# Reading a Three-Helix Binder Against an Adhesin-Like Domain

The target is a surface-adhesin protein E-like domain-containing protein from *Solimicrobium silvestre*; the chain shown may be one domain of it.

Target sequence: MRKLFALLFLIFSSQAFANWDKVSSVAAFSNDEGNEYYWDLSTLRQQGHTFKIWTMLDTKSPTDSNFESGKKVQSVRKFIEIDCVEKNQRMLSYVENAGLGGTGATIYSESITSPWNPFTPHSWTDFLYQKFCRKQK

The binder is a 91-residue minibinder that meets the target with three helices.

Starting binder sequence: MKLYEKFKNPKLRELMEEVDELYEESKNMSEEDLKENKKKAAKAFRAFKAVFKDTQYKKYKRIFGDDPKKLDKYVKSLLFDFFSDFDDFLQ

Backbone model:
């Protein structure tokens, strides 16, 4: 009885960290690497002409870290900001994890805001732009 | 100024120029052609990262001396700026 309640507690606690929705339509920004794209709608913030959202990329197989030589990564999370008027994006946070779904060891983390940069058509960022900017003037 | 024009090292200039040219081409590509273009750019950017790390650690060791944590943090912050320019395109 007490062990059953503790197990339920652990399950609920784990699910409290996961708000990731898998994006079912990826054709507009498809790559052939077999990566899975997610967003966390609970983190969506709109202010003026910009919006911010946490996104996540799960890689099909372990990939090399962009920053930590010799380390392998299976998920990347980005807190991005998109300017719906200027059509630019920037990273507010960048996190590499060893496991899928933002789990396992944190391999690299950067909280320095990147410069504003344009984004390419048919990219994941372009998909987010089309999805969330069409409701703005 | 073009990104590759910032580098005095000829290999860094060559590799960044290749990435930048592929990025500019991508703006007018169909989804089908974009896949191969991104693959070429990712390969060039991996080579850029390797040469960037090798050259920049040696360069900034002269400035930061024997403080390996400060040197490492500084070089990675420089790489992050270039990475952020192309991350969207490369993924």
């Amino acid at each position: 009885m007490r062990k059953l309640f503790a197990l339920l507690f652990l399950i609920f606690s784990s699910q409290a960290f996961a708000n990731w929705d898998k994006v079912s339509s990826v054709a507009a920004f498809s790559n052939d690497e077999g990566n899975e794209y997610y967003w966390d709608l609970s983190t969506l913030r709109q202010q003026g002409h910009t919006f911010k959202i946490w996104t996540m990329l799960d890689t099909k197989s372990p990939t090399d870290s962009n920053f930590e030589s010799g380390k392998k990564v299976q998920s990347v999370r980005k807190f991005i900001e998109i300017d719906c008027v200027e059509k630019n994006q920037r990273m507010l946070s960048y996190v590499e994890n060893a496991g899928l779904g933002g789990t396992g060891a944190t391999i690299y983390s950067e909280s320095i805001t990147s410069p504003w940069n344009p984004f390419t058509p048919h990219s994941w960022t372009d998909f987010l732009y089309q999805k969330f900017c069409r409701k703005q003037k | 100024m073009k990104l590759y024009e910032k580098f005095k090292n000829p290999k860094l200039r060559e590799l960044m120029e290749e990435v930048d040219e592929l990025y500019e081409e991508s703006k007018n590509m169909s989804e089908e052609d974009l896949k191969e273009n991104k693959k070429k750019a990712a390969k060039a950017f991996r080579a850029f990262k390797a040469v960037f790390k090798d050259t920049q650690y040696k360069k900034y060791k002269r400035i930061f001396g024997d403080d390996p944590k400060k040197l490492d943090k500084y070089v990675k912050s420089l790489l992050f700026d270039f990475f952020s320019d192309f991350d969207d395109f490369l993924q």

## The site and the starting interface

The target's site combines strands and loops. Its strands offer a greasy patch, Met91 and Tyr94, which the loop residue Phe67 joins. Charged residues sit around it: Glu68, Lys78 and Glu110. Beside the patch, a long loop runs through Asn117, Pro118, Phe119, Thr120, Pro121 and His122, and a second loop spans Ser30 to Asn35.

Helix 3 of the binder makes most of the contacts. Its Phe80 and Phe83 cover the patch, Lys76 and Asp87 form salt bridges with target Glu68 and Lys78, and Asp88 and Phe89 reach the long loop. Helix 2 adds polar contacts through Lys49 and Lys53, and helix 1 contributes Tyr23. Every structure and outcome described here is a model prediction, so experiments could show different effects on binding.

## The charged edge of helix 3

The first step makes one substitution, K76Q, in helix 3. The modelled interface deteriorates severely, and the template stays as it is. In the template, Lys76 forms a salt bridge with target Glu68 and packs against Tyr108. With Gln76 the model finds no reliable placement for the binder, so no new contacts can be read. A likely reason is charge: glutamine is polar but neutral, and cannot pair with Glu68 as lysine does.

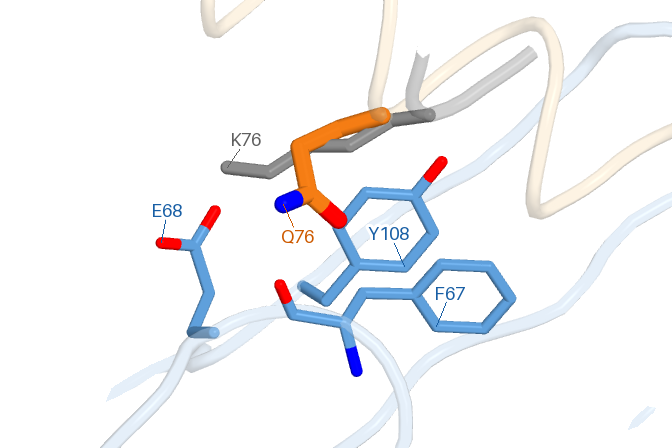
K76Q near target residues Phe67, Glu68 and Tyr108, with the old side chain in gray, the new one in orange and the target in blue. These views use one predicted model apiece and draw its polar contacts as dashes; only those that persist from model to model count as bonds in the text.

## The end of helix 3 and the long loop

The next step combines four substitutions, K49P/S84Y/D88S/F89L, one in helix 2 and three in helix 3. It is expected to reduce affinity greatly, and the template is kept. Before the change, Lys49 hydrogen-bonds to target Asn66, Ser84 sits at the margin of the contact, Asp88 hydrogen-bonds around Thr120, Ser123 and Thr125, and Phe89 packs on Thr120. Afterwards the binding pose is uncertain. Proline disfavors the middle of a helix, which may contribute, but nothing here separates the four.

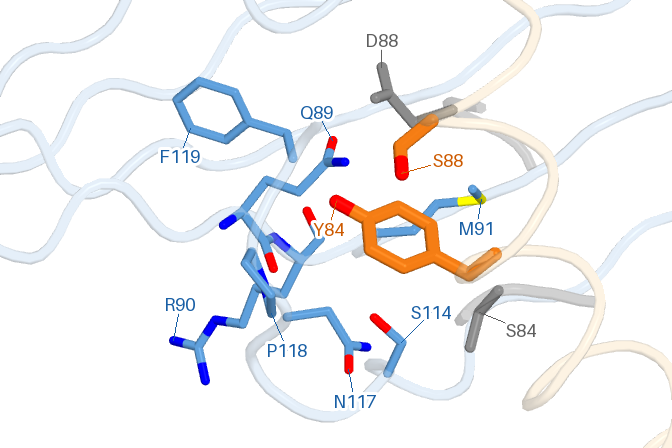
S84Y and D88S beside target residues Gln89, Met91, Asn117, Pro118 and Phe119.

One of those four, D88S, now appears alone. The modelled interface improves, and Ser88 enters the template. Asp88 had packed on target Phe119 and hydrogen-bonded to Ser123, Thr125 and the backbone of Thr120 and Thr125. Ser88 packs on Gln89 instead, its side chain bonding to the backbone of Pro118, while neighboring Ser84 gains a hydrogen bond to Asn117. The contact list alone would not predict a gain; perhaps a small, neutral group suits this spot better than a negative charge. D88S is therefore an unlikely culprit in the previous step.

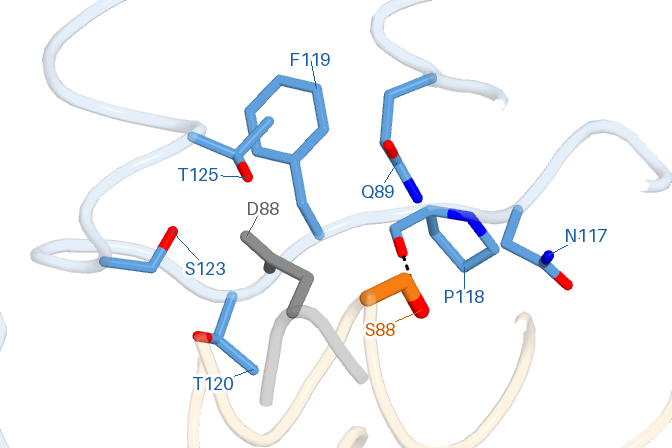
D88S beside target residues Gln89, Asn117, Pro118, Phe119 and Thr120.

## Helix 2 and the greasy patch

E31Y/K38Y/D85P places two tyrosines on helix 2 and a proline in helix 3. The trio is expected to enhance affinity, and all three join the template. Glu31 had packed on target Ala28 and His122; Tyr31 keeps those contacts, adds Phe29, and hydrogen-bonds to the backbone of Ala28 and Phe29. Lys38 had been marginal, whereas Tyr38 packs on Ser30 and Thr120 and hydrogen-bonds to Thr120. Pro85 packs on Asn117, which Asp85 only grazed. The tyrosines plausibly help by pairing a broad ring with a polar hydroxyl, though the share of each substitution is unknown.

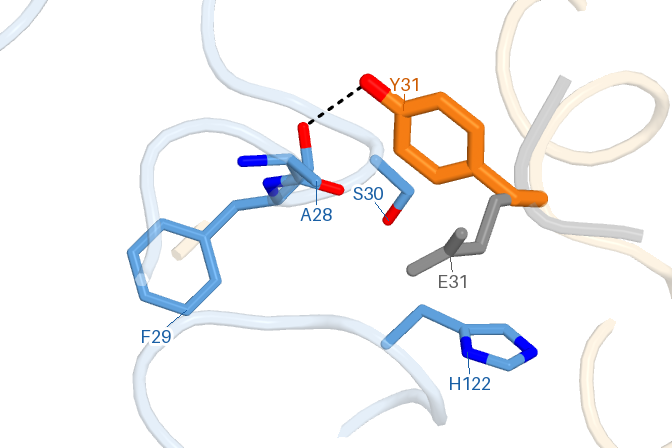
E31Y beside target residues Ala28, Phe29, Ser30 and His122.

K76M/F80L/L90M changes three positions along helix 3. The modelled interface deteriorates severely, so the template stands. Lys76 had its salt bridge with target Glu68, Phe80 packed on Phe67, Met91, Tyr94, Glu110 and Ser114, and the backbone of Leu90 hydrogen-bonded to Asn31. None of these can be traced in the new model, which lacks a dependable pose. Methionine cannot supply the positive charge that faces Glu68, a loss that fits the K76Q result, but the three changes remain entangled.

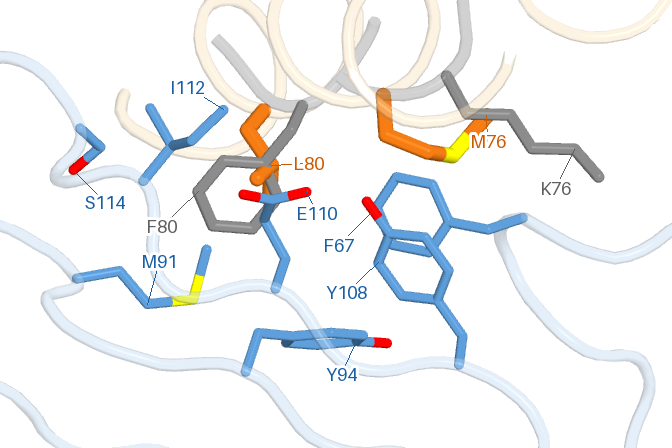
K76M and F80L beside target residues Phe67, Met91, Tyr94, Tyr108 and Glu110.

## Position 38 and its surroundings

M29F/Y38H/F89E touches the loop before helix 2, helix 2 itself and the end of helix 3. Affinity is predicted to fall steeply, and none of the three is kept. Met29 had lain at the fringe of the interface near target His122, Tyr38 had contacted Ser30 and Thr120, and Phe89 had packed on Thr120. The model gives no trustworthy arrangement to replace them. Exchanging a greasy ring for a charged glutamate at position 89 may be costly, but this combination cannot prove it.

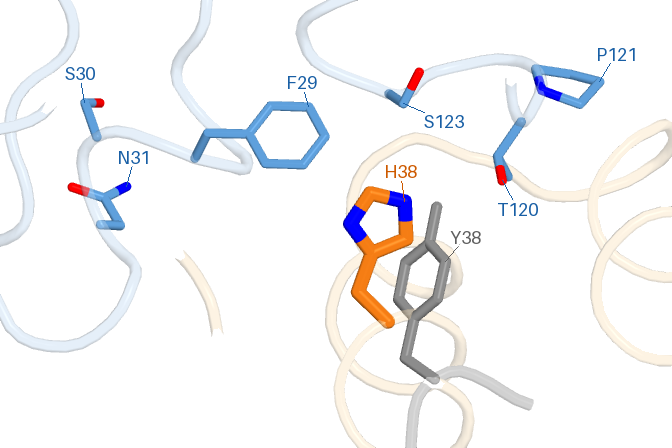
Y38H beside target residues Phe29, Ser30, Thr120 and Pro121.

Y38K returns helix 2 position 38 to the lysine of the starting design. The predicted interface is essentially unchanged, and the template keeps Tyr38. Tyrosine's contacts with target Ser30 and Thr120 give way to a single hydrogen bond from Lys38 to Ser30, and a few contacts elsewhere disappear, including that of Leu34 with Pro121. Because both side chains are polar and can reach Ser30, this edge of the site may accept either.

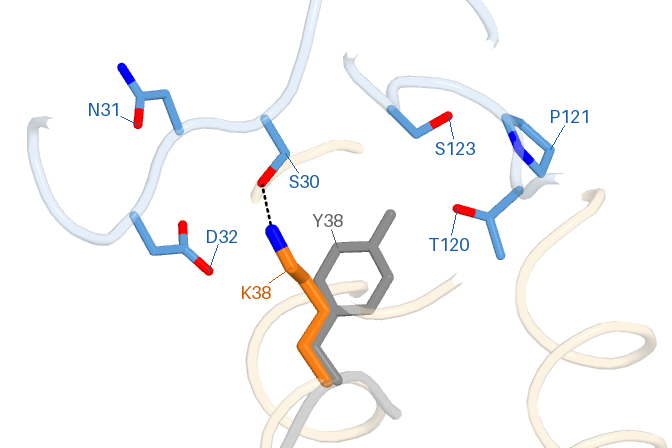
Y38K beside target residues Ser30, Asn31, Asp32, Thr120 and Pro121.

Y31L/K35H/K76H alters two helix 2 positions and one in helix 3. The modelled interface deteriorates severely, leaving the template in place. Tyr31 had hydrogen-bonded to the backbone of target Ala28 and Phe29, Lys35 had only skimmed Ser30, and Lys76 had bridged to Glu68. The new model shows no settled binding mode. Leucine has no polar side-chain group to replace tyrosine's hydrogen bonds, one possible factor among three.

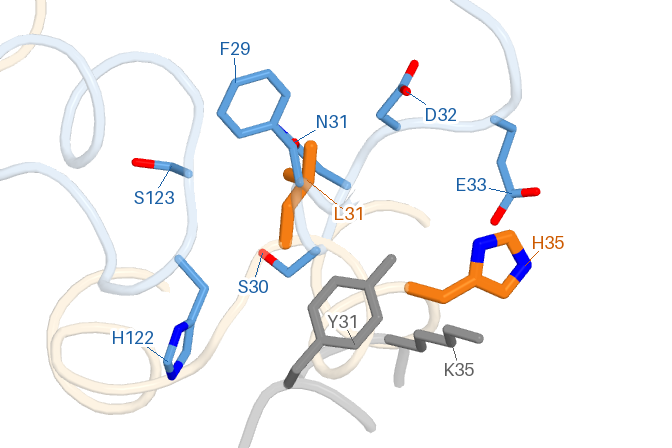
Y31L and K35H beside target residues Phe29, Ser30, Asp32, Glu33 and His122.

## Phe89, Lys49 and Asp87

F89S is a single substitution near the end of helix 3. It is expected to reduce affinity greatly, and Phe89 stays. That phenylalanine packs on target Thr120, to which its backbone also hydrogen-bonds. With Ser89 the model loses any confident placement. Serine is small and lacks the ring, which probably leaves this part of the long loop uncovered. Here the change stands alone, so the loss belongs to position 89.

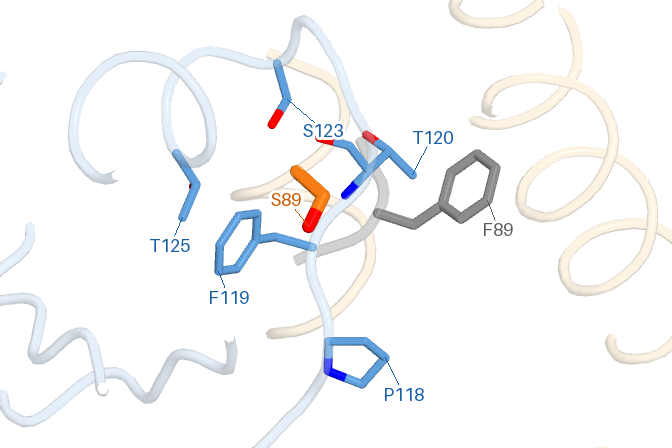
F89S beside target residues Pro118, Phe119, Thr120 and Ser123.

K49L, also alone, changes a helix 2 residue. The predicted interface again worsens markedly, and the template does not move. Lys49 hydrogen-bonds to target Asn66, and no reliable contact is seen for Leu49. A leucine side chain cannot hydrogen-bond, which may matter beside the polar asparagine.

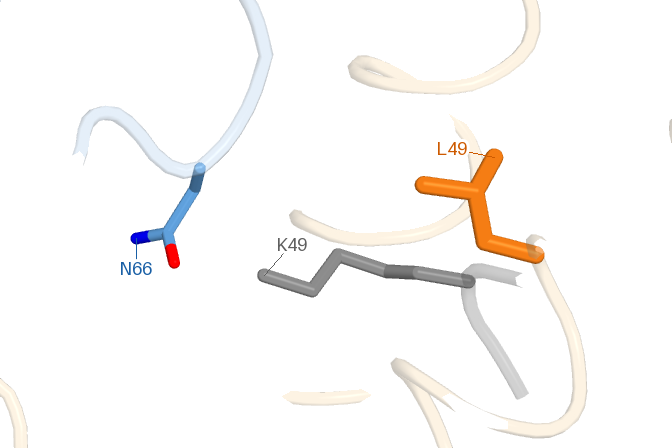
K49L beside target residue Asn66.

D87G removes a whole side chain from helix 3. A large loss of affinity is predicted, and Asp87 is retained. Asp87 forms a salt bridge with target Lys78; Gly87 merely comes near it. Other contacts vanish too, among them Lys49 with Asn66 and Ser88 with Gln89. The simplest inference is that losing the negative charge opposite Lys78 is expensive.

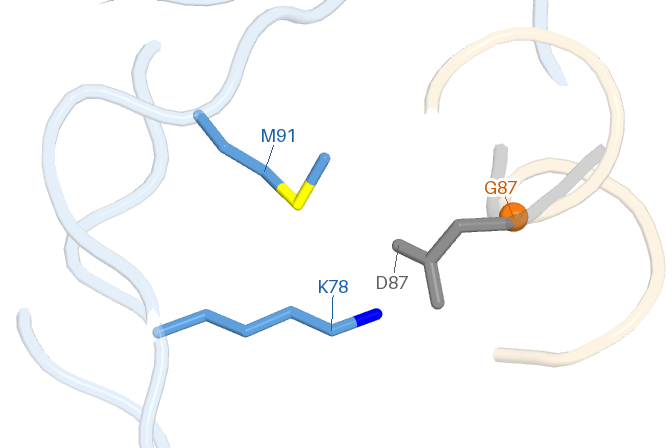
D87G beside target residues Lys78 and Met91.

## The aromatic center of helix 3

F80E places a charged residue at the middle of helix 3's contact face. The modelled interface deteriorates severely, and the template remains. Phe80 packs on target Phe67, Met91, Tyr94, Glu110 and Ser114, while Glu80 has no dependable pose. A negative charge is probably a poor match for this greasy patch, especially with Glu110 nearby.

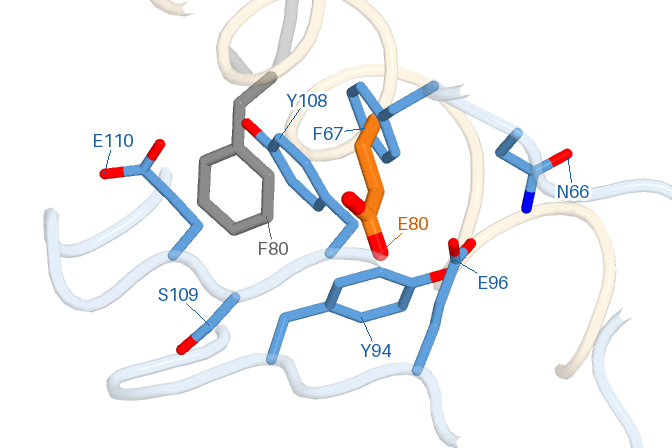
F80E beside target residues Phe67, Tyr94, Tyr108 and Glu110.

F83Y, one helical turn further along, keeps the ring and adds a hydroxyl. The modelled interface improves, and Tyr83 joins the template. Its own contacts do not change: both side chains pack on target Asn66, Phe67, Met91 and Tyr94. Elsewhere, Ser77 gains a hydrogen bond to Glu110 and Asp87 packs on Met91, while Lys49 loses its bond to Asn66. The retained aromatic ring explains why the packing survives, but the contacts do not explain the gain.

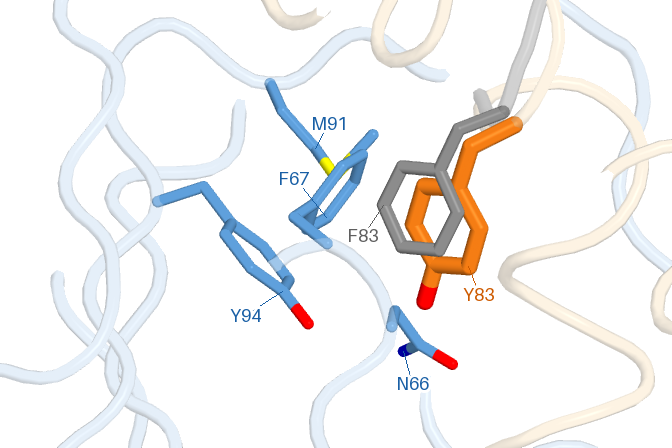
F83Y beside target residues Asn66, Phe67, Met91 and Tyr94.

## Helix 1 and the far side of the loop

Y23I is a single substitution in helix 1. It is expected to reduce affinity greatly, and Tyr23 stays. Tyr23 packs on target Pro118, Phe119 and Thr120; Ile23 holds no steady contact, and Tyr38 and Leu34 lose their grip on Thr120 and Pro121. Isoleucine lacks a flat aromatic ring, which may be what this stretch of loop needs.

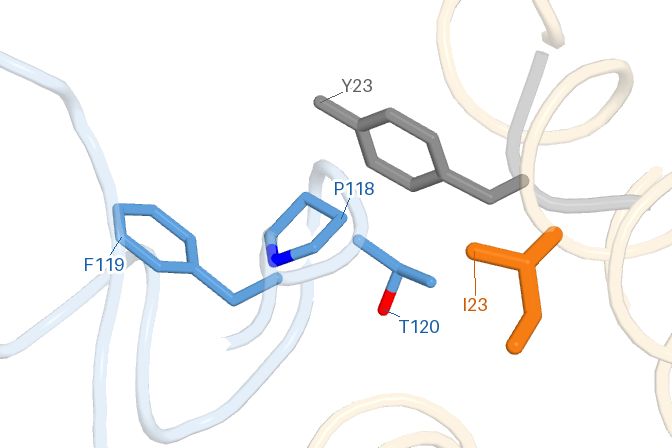
Y23I beside target residues Pro118, Phe119 and Thr120.

Y23H/Y38R/K73R/D81E spans all three helices. The modelled interface improves, and all four substitutions enter the template. His23 keeps the packing on target Pro118 and Phe119, though not on Thr120. Arg38 gives up Tyr38's contacts and only approaches Glu33. In helix 3, Lys73 had no steady contact, but Arg73 forms a salt bridge with Glu110 and hydrogen-bonds to the backbone of Ser109. Glu81 keeps Asp81's packing on Pro115 and adds Ile112. The new charge pairing at Arg73 is a plausible source of the gain, though the four are not separated.

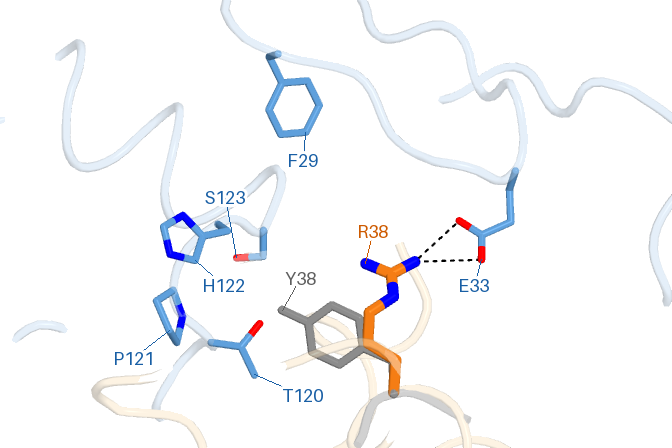
Y38R beside target residues Glu33, Thr120, Pro121 and His122.

## Helix 2 and position 83 together

L34F/K35I/Y83G changes two helix 2 residues and the ring at position 83. The modelled interface deteriorates severely, and the template holds. Leu34 had packed on target Pro121 and His122, Lys35 had formed a salt bridge with Asp32, and Tyr83 had packed on Asn66, Phe67 and Met91. No trustworthy pose replaces them. Glycine leaves nothing to cover the patch at position 83, a likely but unisolated cost.

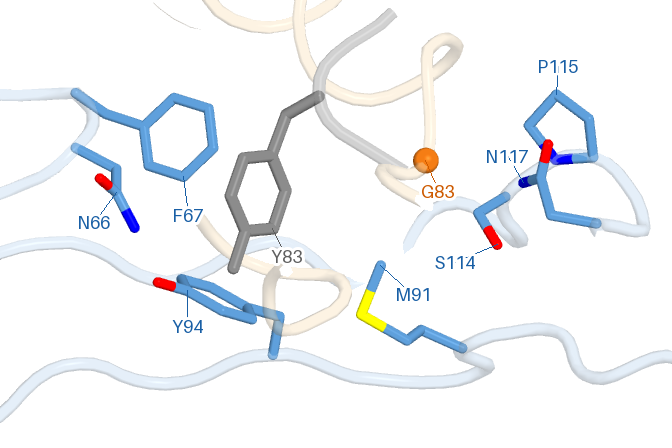
Y83G beside target residues Asn66, Phe67, Met91, Tyr94 and Asn117.

S30T/K49L/Y83S alters the binder's Ser30, just before helix 2, along with positions 49 and 83. Predicted affinity is about level with the template, which is kept. Thr30, like Ser30, stays at the margin near target His122. Leu49 packs on Asn66 in place of a hydrogen bond to its backbone, and Ser83 barely reaches Phe67. Lys76 regains packing on Tyr108, but Arg73 loses its bond to the Ser109 backbone. The contacts do not show why K49L is tolerated here when it was so costly alone in an earlier template.

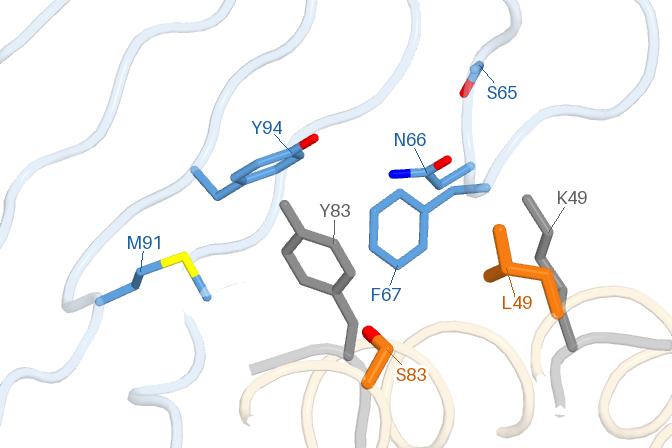
K49L and Y83S beside target residues Ser65, Asn66, Phe67, Met91 and Tyr94.

The best design overall is thus the template formed by Y23H/Y38R/K73R/D81E, carrying D88S, E31Y, D85P and F83Y from before. Its predicted interface is far better than that of the starting design.

Final binder sequence: MKLYEKFKNPKLRELMEEVDELHEESKNMSYEDLKENRKKAAKAFRAFKAVFKDTQYKKYKRIFGDDPKKLDRYVKSLLFEFYSPFDSFLQ

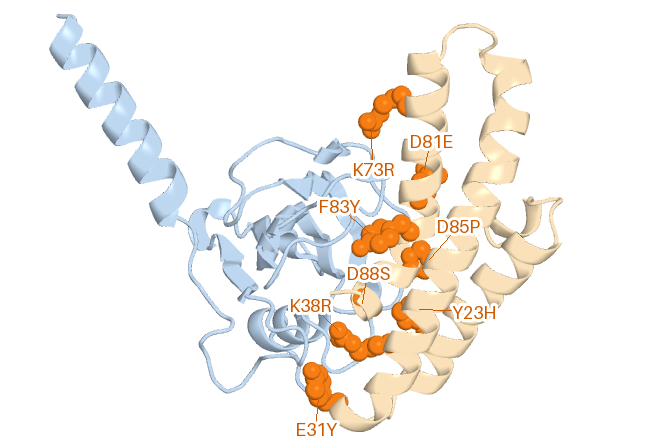
The whole final complex, with the target in pale blue, the binder in pale orange and the side chains that differ from the start as orange spheres.

## What this target wants from a binder

The predictions favor a helix 3 that is aromatic at its center and charged at its flanks. Position 80 wants phenylalanine over the patch of Phe67, Met91 and Tyr94: glutamate alone is very costly, and leucine fails in company. Position 89 also wants its phenylalanine, against Thr120. Position 76 wants lysine facing Glu68, since neutral glutamine fails alone, and position 87 wants aspartate facing Lys78. Arginine at 73, near Glu110, looks favorable but arrived with other changes.

Position 83 does best with tyrosine, though serine in a combination costs little, so the ring may not be essential. Position 88 favors small, neutral serine over aspartate. On helix 1, position 23 seems to need a flat ring: tyrosine and histidine both serve, while isoleucine does not.

Helix 2 is less settled. Tyrosine at 31 is promising but was never isolated, position 38 tolerates tyrosine, lysine or arginine, and the need for lysine at 49 depends on the surrounding design. The clearest things to avoid are a negative charge in the greasy patch, the loss of a charge that pairs with Glu68 or Lys78, and the loss of the ring that covers Thr120.